Recognition of an acyl carrier protein by a helical minibinder

The target is an acyl carrier protein from Bacillales, a small protein of the kind that shuttles growing acyl chains between enzymes.

Target sequence: MITRIKEKYLQLFQISIPVEELDNDADLFGPESPFGLDSMDVLMFINELKEEFGLEYNQINTDAFKTINNIVEFIESQKGIESKNSIK

Starting binder, 77 residues: SAAAAIEGWSLGEFLLRVRLSFDLFREIQAYRRRGNRRRVRKLSRRFRVQEEENRAYLEQHPEARASFERLVREILQ

Predicted complex (target, then binder):
Amino acid sequence: MITRIKEKYLQLFQISIPVEELDNDADLFGPESPFGLDSMDVLMFINELKEEFGLEYNQINTDAFKTINNIVEFIESQKGIESKNSIK
Amino acid sequence: SAAAAIEGWSLGEFLLRVRLSFDLFREIQAYRRRGNRRRVRKLSRRFRVQEEENRAYLEQHPEARASFERLVREILQ
Repeated sequence: MITRIKEKYLQLFQISIPVEELDNDADLFGPESPFGLDSMDVLMFINELKEEFGLEYNQINTDAFKTINNIVEFIESQKGIESKNSIK
Repeated sequence: SAAAAIEGWSLGEFLLRVRLSFDLFREIQAYRRRGNRRRVRKLSRRFRVQEEENRAYLEQHPEARASFERLVREILQ
């Protein structure tokens, strides 16, 4: 999961670094991000992940989109809440 | 146009965009404190566009007003 999320981030924002060089705790968006992305760019990434992981807008906590690790934890918490297998 | 851009938004997407607008505003202030005038100008234009869209949504969807006001109170507390 973590590698796939990193790949989607790098591909969506056209960042040319190897996946292993993206720090799991680096700020992905905002003034502390090394990539110059802002909070409106978060929405593009949310839409990408929403389609892949079946998220709903009302479940999304934008504070969880600070780092790769936070996003993974957020998605895993949503899957734990939806412990039953749902049809995609 | 703002009317075209909001076509197809759900209430959930609208509320998310409102929250992100506040986050963007905070980022603008951070860049202003750092003296990064280029980023301030870029983000201010994006903020203005998003605020126009948010306003247009409320105009077309008066039933969203209560949820919007509740969210704004949450953000500002």

The target's site includes a nonpolar helical surface formed by Met40, Val42, Leu43 and Ile46. Tyr57, Asn58, Ile60 and Thr62 lie at one end, while the other holds Gly30, Pro31, Ser39 and the acids Glu32, Asp38 and Asp41. The binder meets this site with its second and third helices.

All structures and changes in binding here are computed, not measured. Every edit is to the binder, and each mutant is made from and compared with the current lead, initially the starting design.

The mutant Glu13→Thr/Leu16→Ile/Arg17→Phe alters a cluster on the second helix. Glu13 rests on target Tyr57, Leu16 on target Leu43, Ile46 and Tyr57, and Arg17 on target Leu43. The predicted outcome is a greatly destabilized complex. No reliable binding arrangement emerges. Two β-branched residues may suit this helix poorly, but no single edit can be blamed.

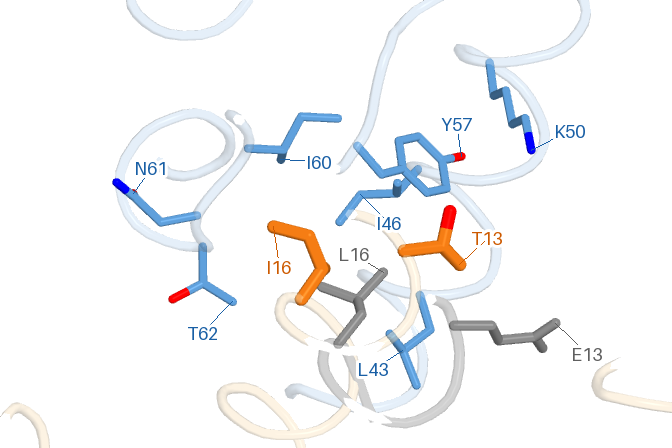
Leu16→Ile and Glu13→Thr near target Leu43, Ile46 and Tyr57, with old side chains gray, new ones orange and target residues blue. Here and below, any dashes link polar atoms that lie close in one sampled model; the description keeps to bonds found in a majority of the models.

In Gly12→Ala/Ala30→Thr/Arg37→Thr, the original glycine only grazes target Tyr57, Ala30 lies against target Pro31, and Arg37 has no lasting contact. This mutant is predicted to bind better and becomes the current lead. Ala12 sits against target Tyr57 and Asn58, Thr30 stays on Pro31, and Thr37 remains free, while binder Leu16 loses target Leu43. The new methyl at position 12 plausibly fills a gap and steadies the helix, though its effect is not isolated.

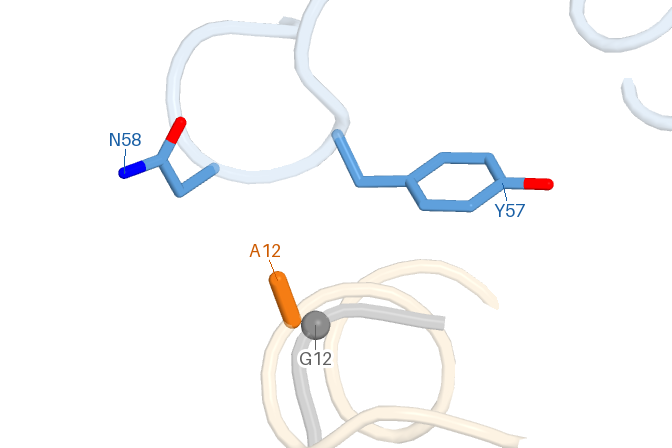
Gly12→Ala beside target Tyr57 and Asn58.

Glu13→Gln/Arg39→His/Arg46→Met replaces three charged residues. Glu13 touches target Tyr57, Arg39 hydrogen-bonds to the backbone of target Gly36, and Arg46 forms salt bridges with target Asp38 and Asp41. The prediction classes this mutant as strongly affinity-lowering. Its placement is uncertain, possibly because methionine cannot pair with the two acids.

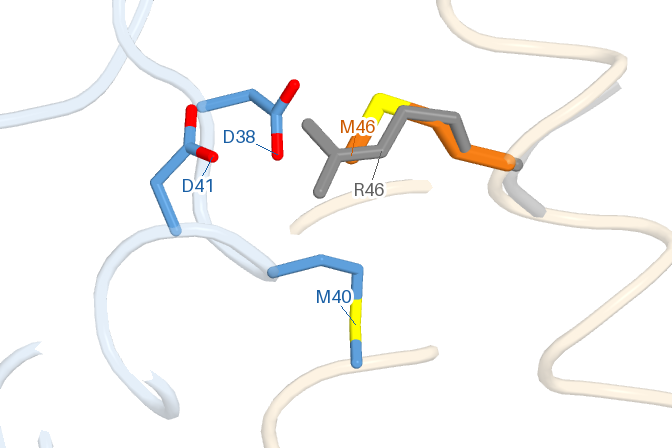
Arg46→Met, overlaid on the lead's pose, near target Asp38, Met40 and Asp41.

Leu16→Ile/Leu24→Arg/Glu27→Gln spans the site. Leu16 contacts target Ile46, Tyr57 and Ile60, Leu24 covers target Asp38 and Met40, and Glu27 hydrogen-bonds to the side chain and backbone of target Ser39. Should the binder carry these edits, its affinity is expected to fall steeply. No dependable complex is modelled. Arginine may be costly to bury beside Met40, and a neutral amide may hold Ser39 less well than a carboxylate.

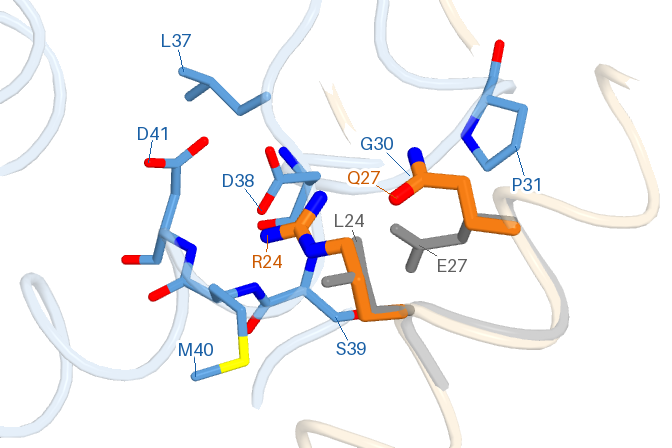
Glu27→Gln and Leu24→Arg, overlaid on the lead's pose, near target Asp38, Ser39 and Met40.

Leu16→Val/Asp23→Gly/Arg39→Met shortens the same Leu16, removes an aspartate that brushes target Ser39 and Thr62, and replaces the arginine bonded to target Gly36. This form is predicted to grip the target far less tightly. With its position unresolved, contacts offer no explanation, although a glycine in mid-helix could loosen the binding surface.

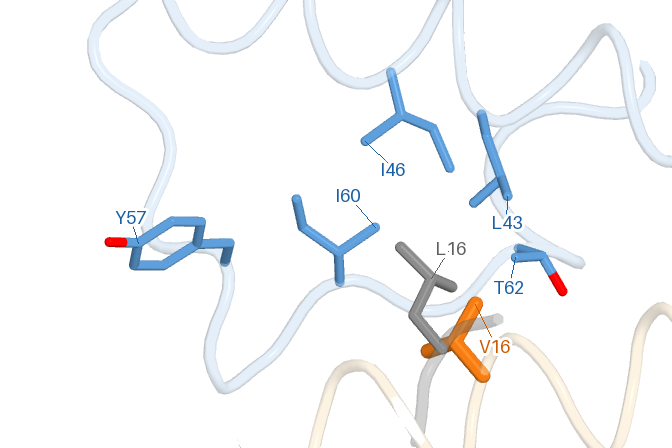
Leu16→Val among target Leu43, Ile46, Tyr57 and Ile60.

Leu20→Glu/Glu27→His/Thr30→Val changes a leucine nestled among target Ser39, Met40, Val42, Leu43 and Thr62, the glutamate bonded to Ser39, and the threonine on target Pro31. Its computed affinity comes out far behind that of the current lead. It finds no well-defined seat on the target. Placing a charge in the largely nonpolar surroundings of position 20 is a likely penalty, as is losing the carboxylate at 27.

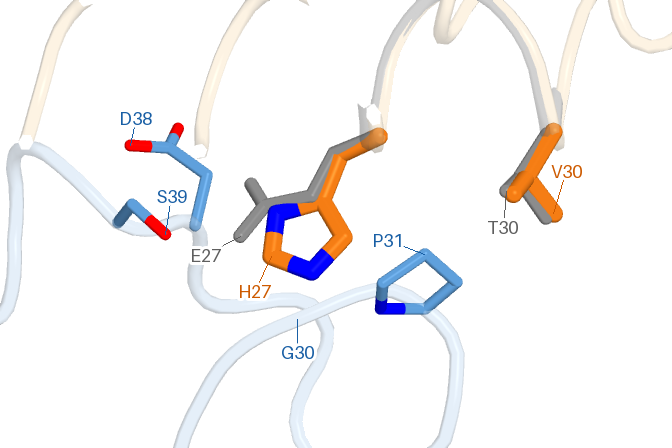
Glu27→His and Thr30→Val, overlaid on the lead's pose, near target Pro31 and Ser39.

Ala12→Ser/Glu13→Lys/Leu16→Phe/Arg34→Phe alters three residues around target Tyr57, plus an arginine that bonds to the backbone of target Pro31 and pairs with target Glu32. The modelled outcome is a much less stable complex. Its geometry cannot be trusted, but phenylalanine may crowd position 16, and it cannot supply a salt bridge at 34.

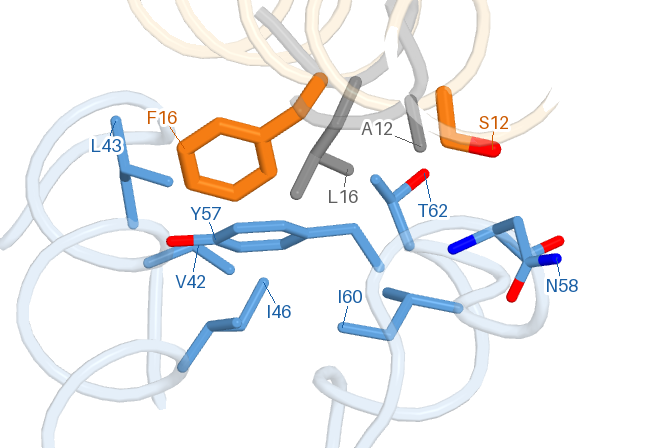
Leu16→Phe and Ala12→Ser, overlaid on the lead's pose, near target Ile46, Tyr57 and Asn58.

In Ser21→Leu/Asp23→Ala/Glu27→Asp/Arg46→Lys, two of the old residues make only glancing contact, Ser21 with target Met40 and Asp23 with target Ser39 and Thr62. Glu27 holds target Ser39, and Arg46 bridges target Asp38 and Asp41. This mutant is predicted to bind better and is kept as the current lead. Leu21 and Lys46 both meet Met40, the lysine preserves the salt bridges, and binder Leu16 regains target Leu43. Asp27 gives up target Gly30 but keeps the bonds to Ser39, which Ala23 just brushes. The gain may reflect better enclosure of Met40 and less negative charge facing an acidic target.

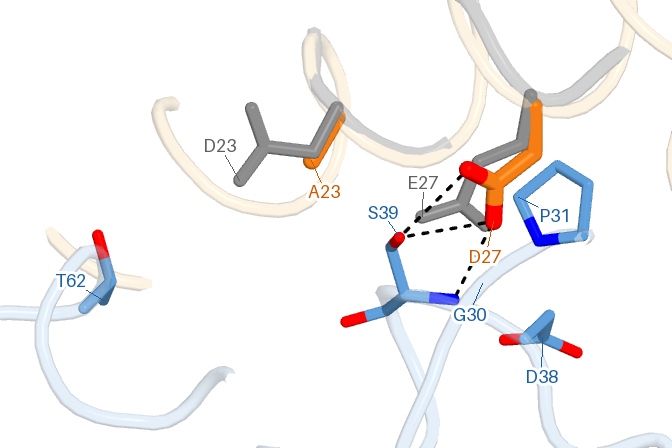
Glu27→Asp and Asp23→Ala near target Pro31, Asp38, Ser39 and Thr62.

Glu13→Asp/Arg34→Asp/Lys46→Gly shortens the residue on target Tyr57 and replaces the partners of target Glu32, Asp38 and Asp41. It is classed as sharply affinity-lowering in the prediction. No credible docking results, probably because an acid now faces Glu32 and glycine leaves the target's two aspartates without their countercharge.

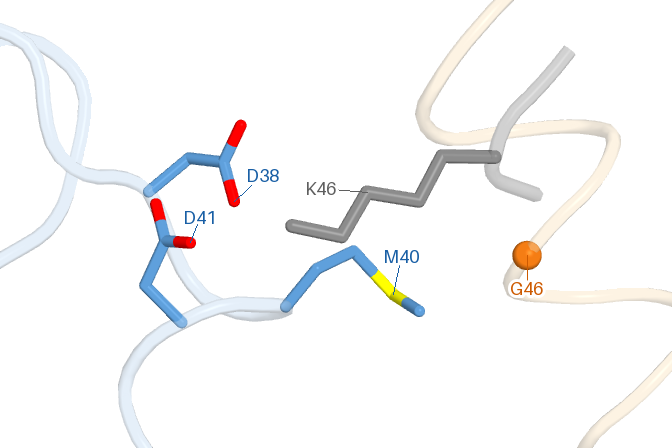
Lys46→Gly near target Asp38, Met40 and Asp41.

Ala12→Gly/Lys46→Arg/Asn54→His restores two starting residues and changes an asparagine with no regular target contact. Ala12 lies on target Tyr57 and Asn58, and Lys46 engages target Asp38, Met40 and Asp41. With these edits, the binder's affinity is expected to fall. Arg46 retains the salt bridges and His54 stays clear, but Gly12 only skims Tyr57, and binder Leu16 again loses target Leu43. This supports a role for the methyl at position 12, although the arginine may also cost something.

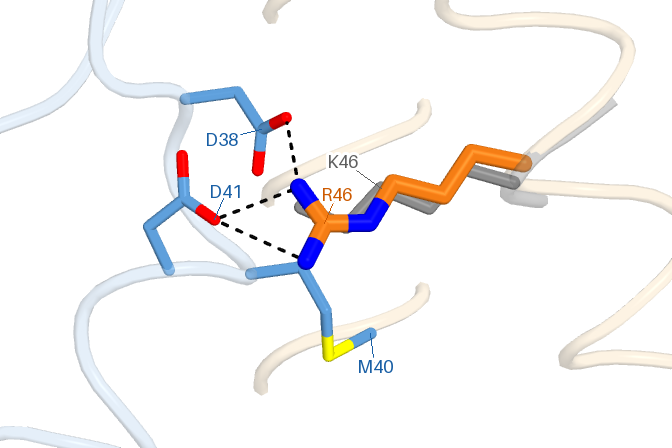
Lys46→Arg near target Asp38, Met40 and Asp41.

Glu13→Gln/Leu24→Phe/Tyr31→Phe edits residues lying, respectively, on target Tyr57, on target Asp38 and Met40, and on target Pro31. In the model, this form holds the target much less tightly. Both phenylalanines keep the old partners, but Gln13 leaves Tyr57 and scarcely reaches target Asn47. Binder Leu21 also loses Met40, and binder Arg39 loses its bond to target Gly36. The larger ring at 24 may shift the binder, adding to the loss at Tyr57.

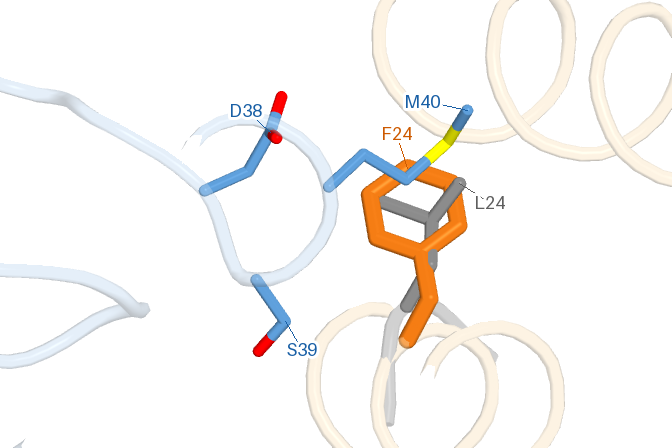
Leu24→Phe beside target Asp38, Ser39 and Met40.

Leu20→Val/Leu21→Phe/Ala23→Gly concerns the middle of the interface, where Leu20 meets target Met40, Val42, Leu43 and Thr62, Leu21 also meets Met40, and Ala23 grazes target Ser39. Set against the current lead, its predicted affinity comes out far behind. The binding mode is unresolved. Valine may be too short to fill the place of Leu20, and glycine may weaken the helix.

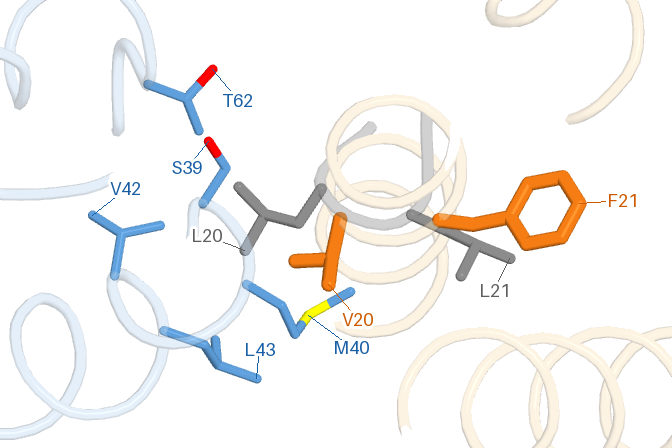
Leu20→Val and Leu21→Phe, overlaid on the lead's pose, near target Met40, Val42 and Leu43.

In Leu16→Val/Arg32→Glu/Arg39→Met, the old leucine lies on target Leu43, Ile46 and Tyr57, Arg32 has no consistent partner, and Arg39 bonds to target Gly36. The computed outcome is a more stable complex, and this mutant becomes the current lead. The contacts do not explain the gain: Val16 touches the target only lightly, binder Glu32 and Met39 make no sustained contact, and binder Leu21 loses target Met40. Since the same edits at 16 and 39 fare badly alongside Asp23→Gly, suspicion for that earlier loss falls on the glycine, though the lead has changed in between.

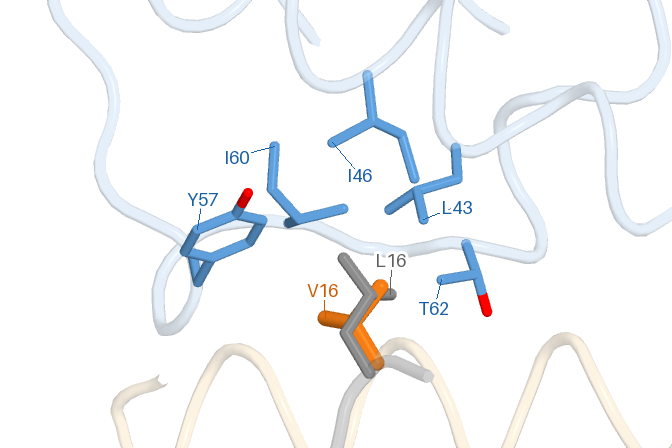
Leu16→Val among target Leu43, Ile46, Tyr57 and Thr62.

Asp27→Glu/Ser44→Ala/Lys46→Arg lengthens the acid bonded to target Ser39, replaces a serine outside the interface, and swaps the lysine on target Asp38, Met40 and Asp41. The mutant is predicted to bind far worse and is dropped. Glu27 keeps the hydrogen bonds and now presses on target Gly30 and Asp38. Arg46 keeps the salt bridges but loses the lysine's close fit against Asp38 and Met40. With the charges unchanged, side-chain length and shape seem to matter.

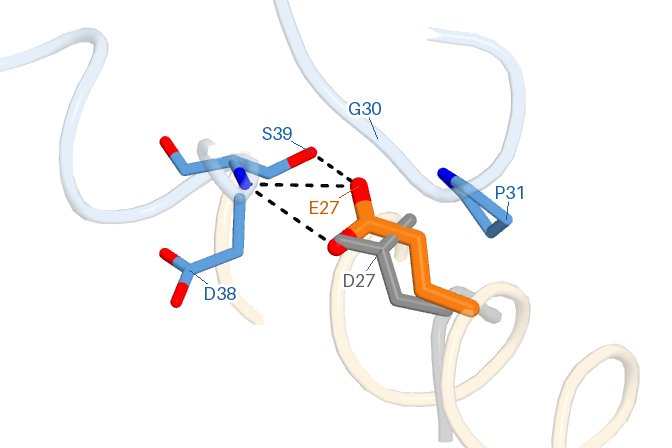
Asp27→Glu near target Gly30, Pro31, Asp38 and Ser39.

Gly8→Ser/Ala23→Gly/Asp27→Glu/Lys46→Arg combines the same swaps at 27 and 46 with edits to a loop glycine that has no regular contact and an alanine that skims target Ser39. The prediction marks it as strongly affinity-lowering. Glu27 and Arg46 behave much as before, Ser8 and Gly23 add no contacts, and binder Leu20 loses target Met40. The repeated result points to the shared edits without separating them.

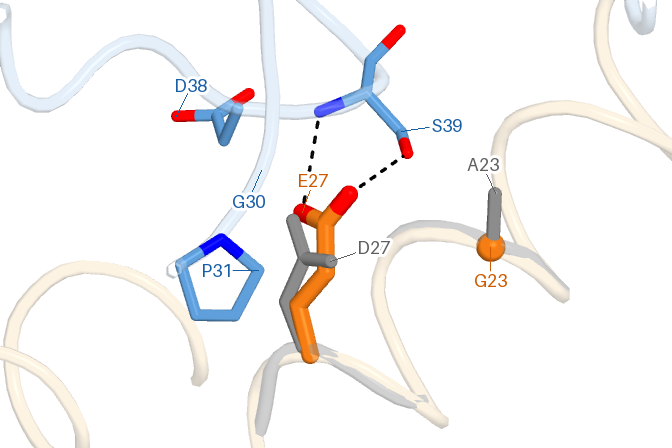
Asp27→Glu and Ala23→Gly near target Pro31, Asp38 and Ser39.

Glu13→Ile/Val16→Met/Ala23→Asn/Asp27→Val changes the glutamate on target Tyr57, two lightly engaged residues, and the aspartate bonded to target Ser39. Should the binder carry all four, its predicted affinity will fall a long way. No convincing complex is obtained. Valine's side chain cannot accept hydrogen bonds from Ser39, which probably contributes.

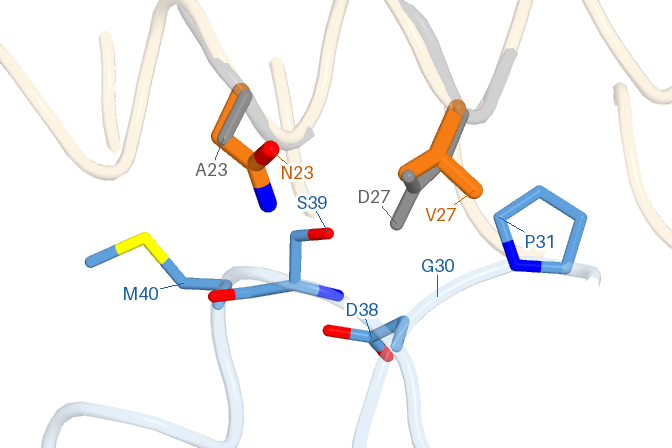
Asp27→Val and Ala23→Asn, overlaid on the lead's pose, near target Pro31, Asp38 and Ser39.

In Arg19→Gln/Asp27→Leu/Lys46→Arg/Gln50→Pro, the old Arg19 brushes target Thr62, Asp27 holds target Ser39, Lys46 pairs with target Asp38 and Asp41, and Gln50 rests on target Met40. This form is expected to grip far less tightly. Its orientation is uncertain. Leucine lacks the aspartate's hydrogen-bond acceptors, and proline may disrupt the third helix.

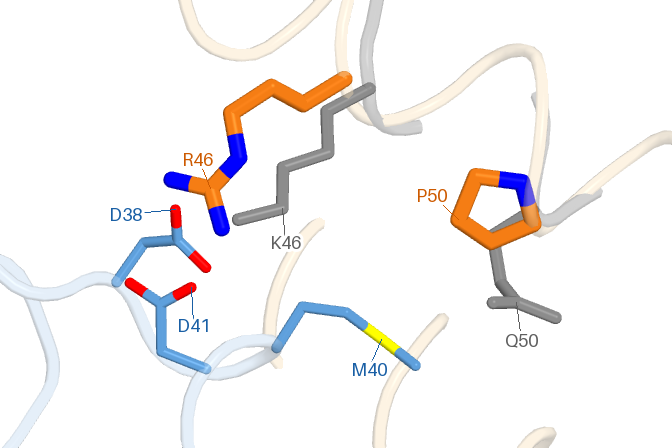
Lys46→Arg and Gln50→Pro, overlaid on the lead's pose, near target Asp38, Met40 and Asp41.

Glu13→Arg/Arg19→Leu/Thr30→Leu replaces the residues that lie on target Tyr57, brush target Thr62 and rest on target Pro31. Its modelled affinity comes out far behind that of the current lead. There are no trustworthy contacts to interpret, but reversed charge at 13 or extra bulk beside Pro31 could be responsible.

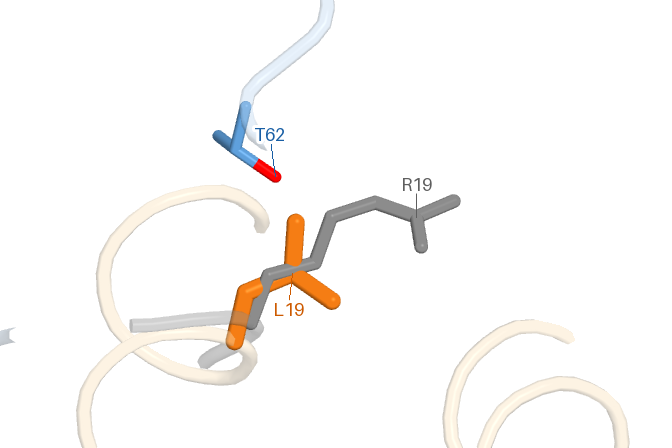
Arg19→Leu, overlaid on the lead's pose, near target Thr62.

The best design overall therefore combines Gly12→Ala/Ala30→Thr/Arg37→Thr, Ser21→Leu/Asp23→Ala/Glu27→Asp/Arg46→Lys and Leu16→Val/Arg32→Glu/Arg39→Met. It is predicted to bind far better than the starting design, and its interface is modelled with confidence.

Final sequence: SAAAAIEGWSLAEFLVRVRLLFALFRDIQTYERRGNTRMVRKLSRKFRVQEEENRAYLEQHPEARASFERLVREILQ

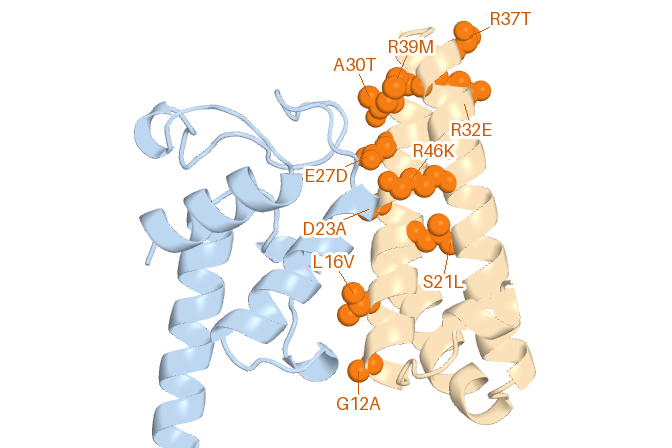
The whole final complex, with the target pale blue, the binder pale orange and side chains that differ from the start as orange spheres.

The predictions favor a binder with an aliphatic centre: Leu20 among target Met40, Val42, Leu43 and Thr62, and Leu24 over target Asp38 and Met40. Binder Arg17, Leu43 and Gln50 flank this core. Against target Tyr57, they favor a small Ala12 beside Glu13. Every mutant that replaces Glu13 fares much worse, though each also carries other edits.

At the polar end, the predictions favor the short acid Asp27, which bonds to target Ser39, together with Lys46, which pairs with target Asp38 and Asp41 while lying against Met40. Binder Thr30 and Tyr31 cover target Pro31, and binder Arg34 pairs with target Glu32. A leucine at binder position 16 and the bond from position 39 to the target backbone appear dispensable.

Since edits always come in groups, the cautions are inferences. The predictions argue against charge or a change of size at binder positions 20 and 24, loss of the acid at 27 or the bases at 34 and 46, the longer Glu27 and Arg46 in combination, and glycine or proline within the binding helices.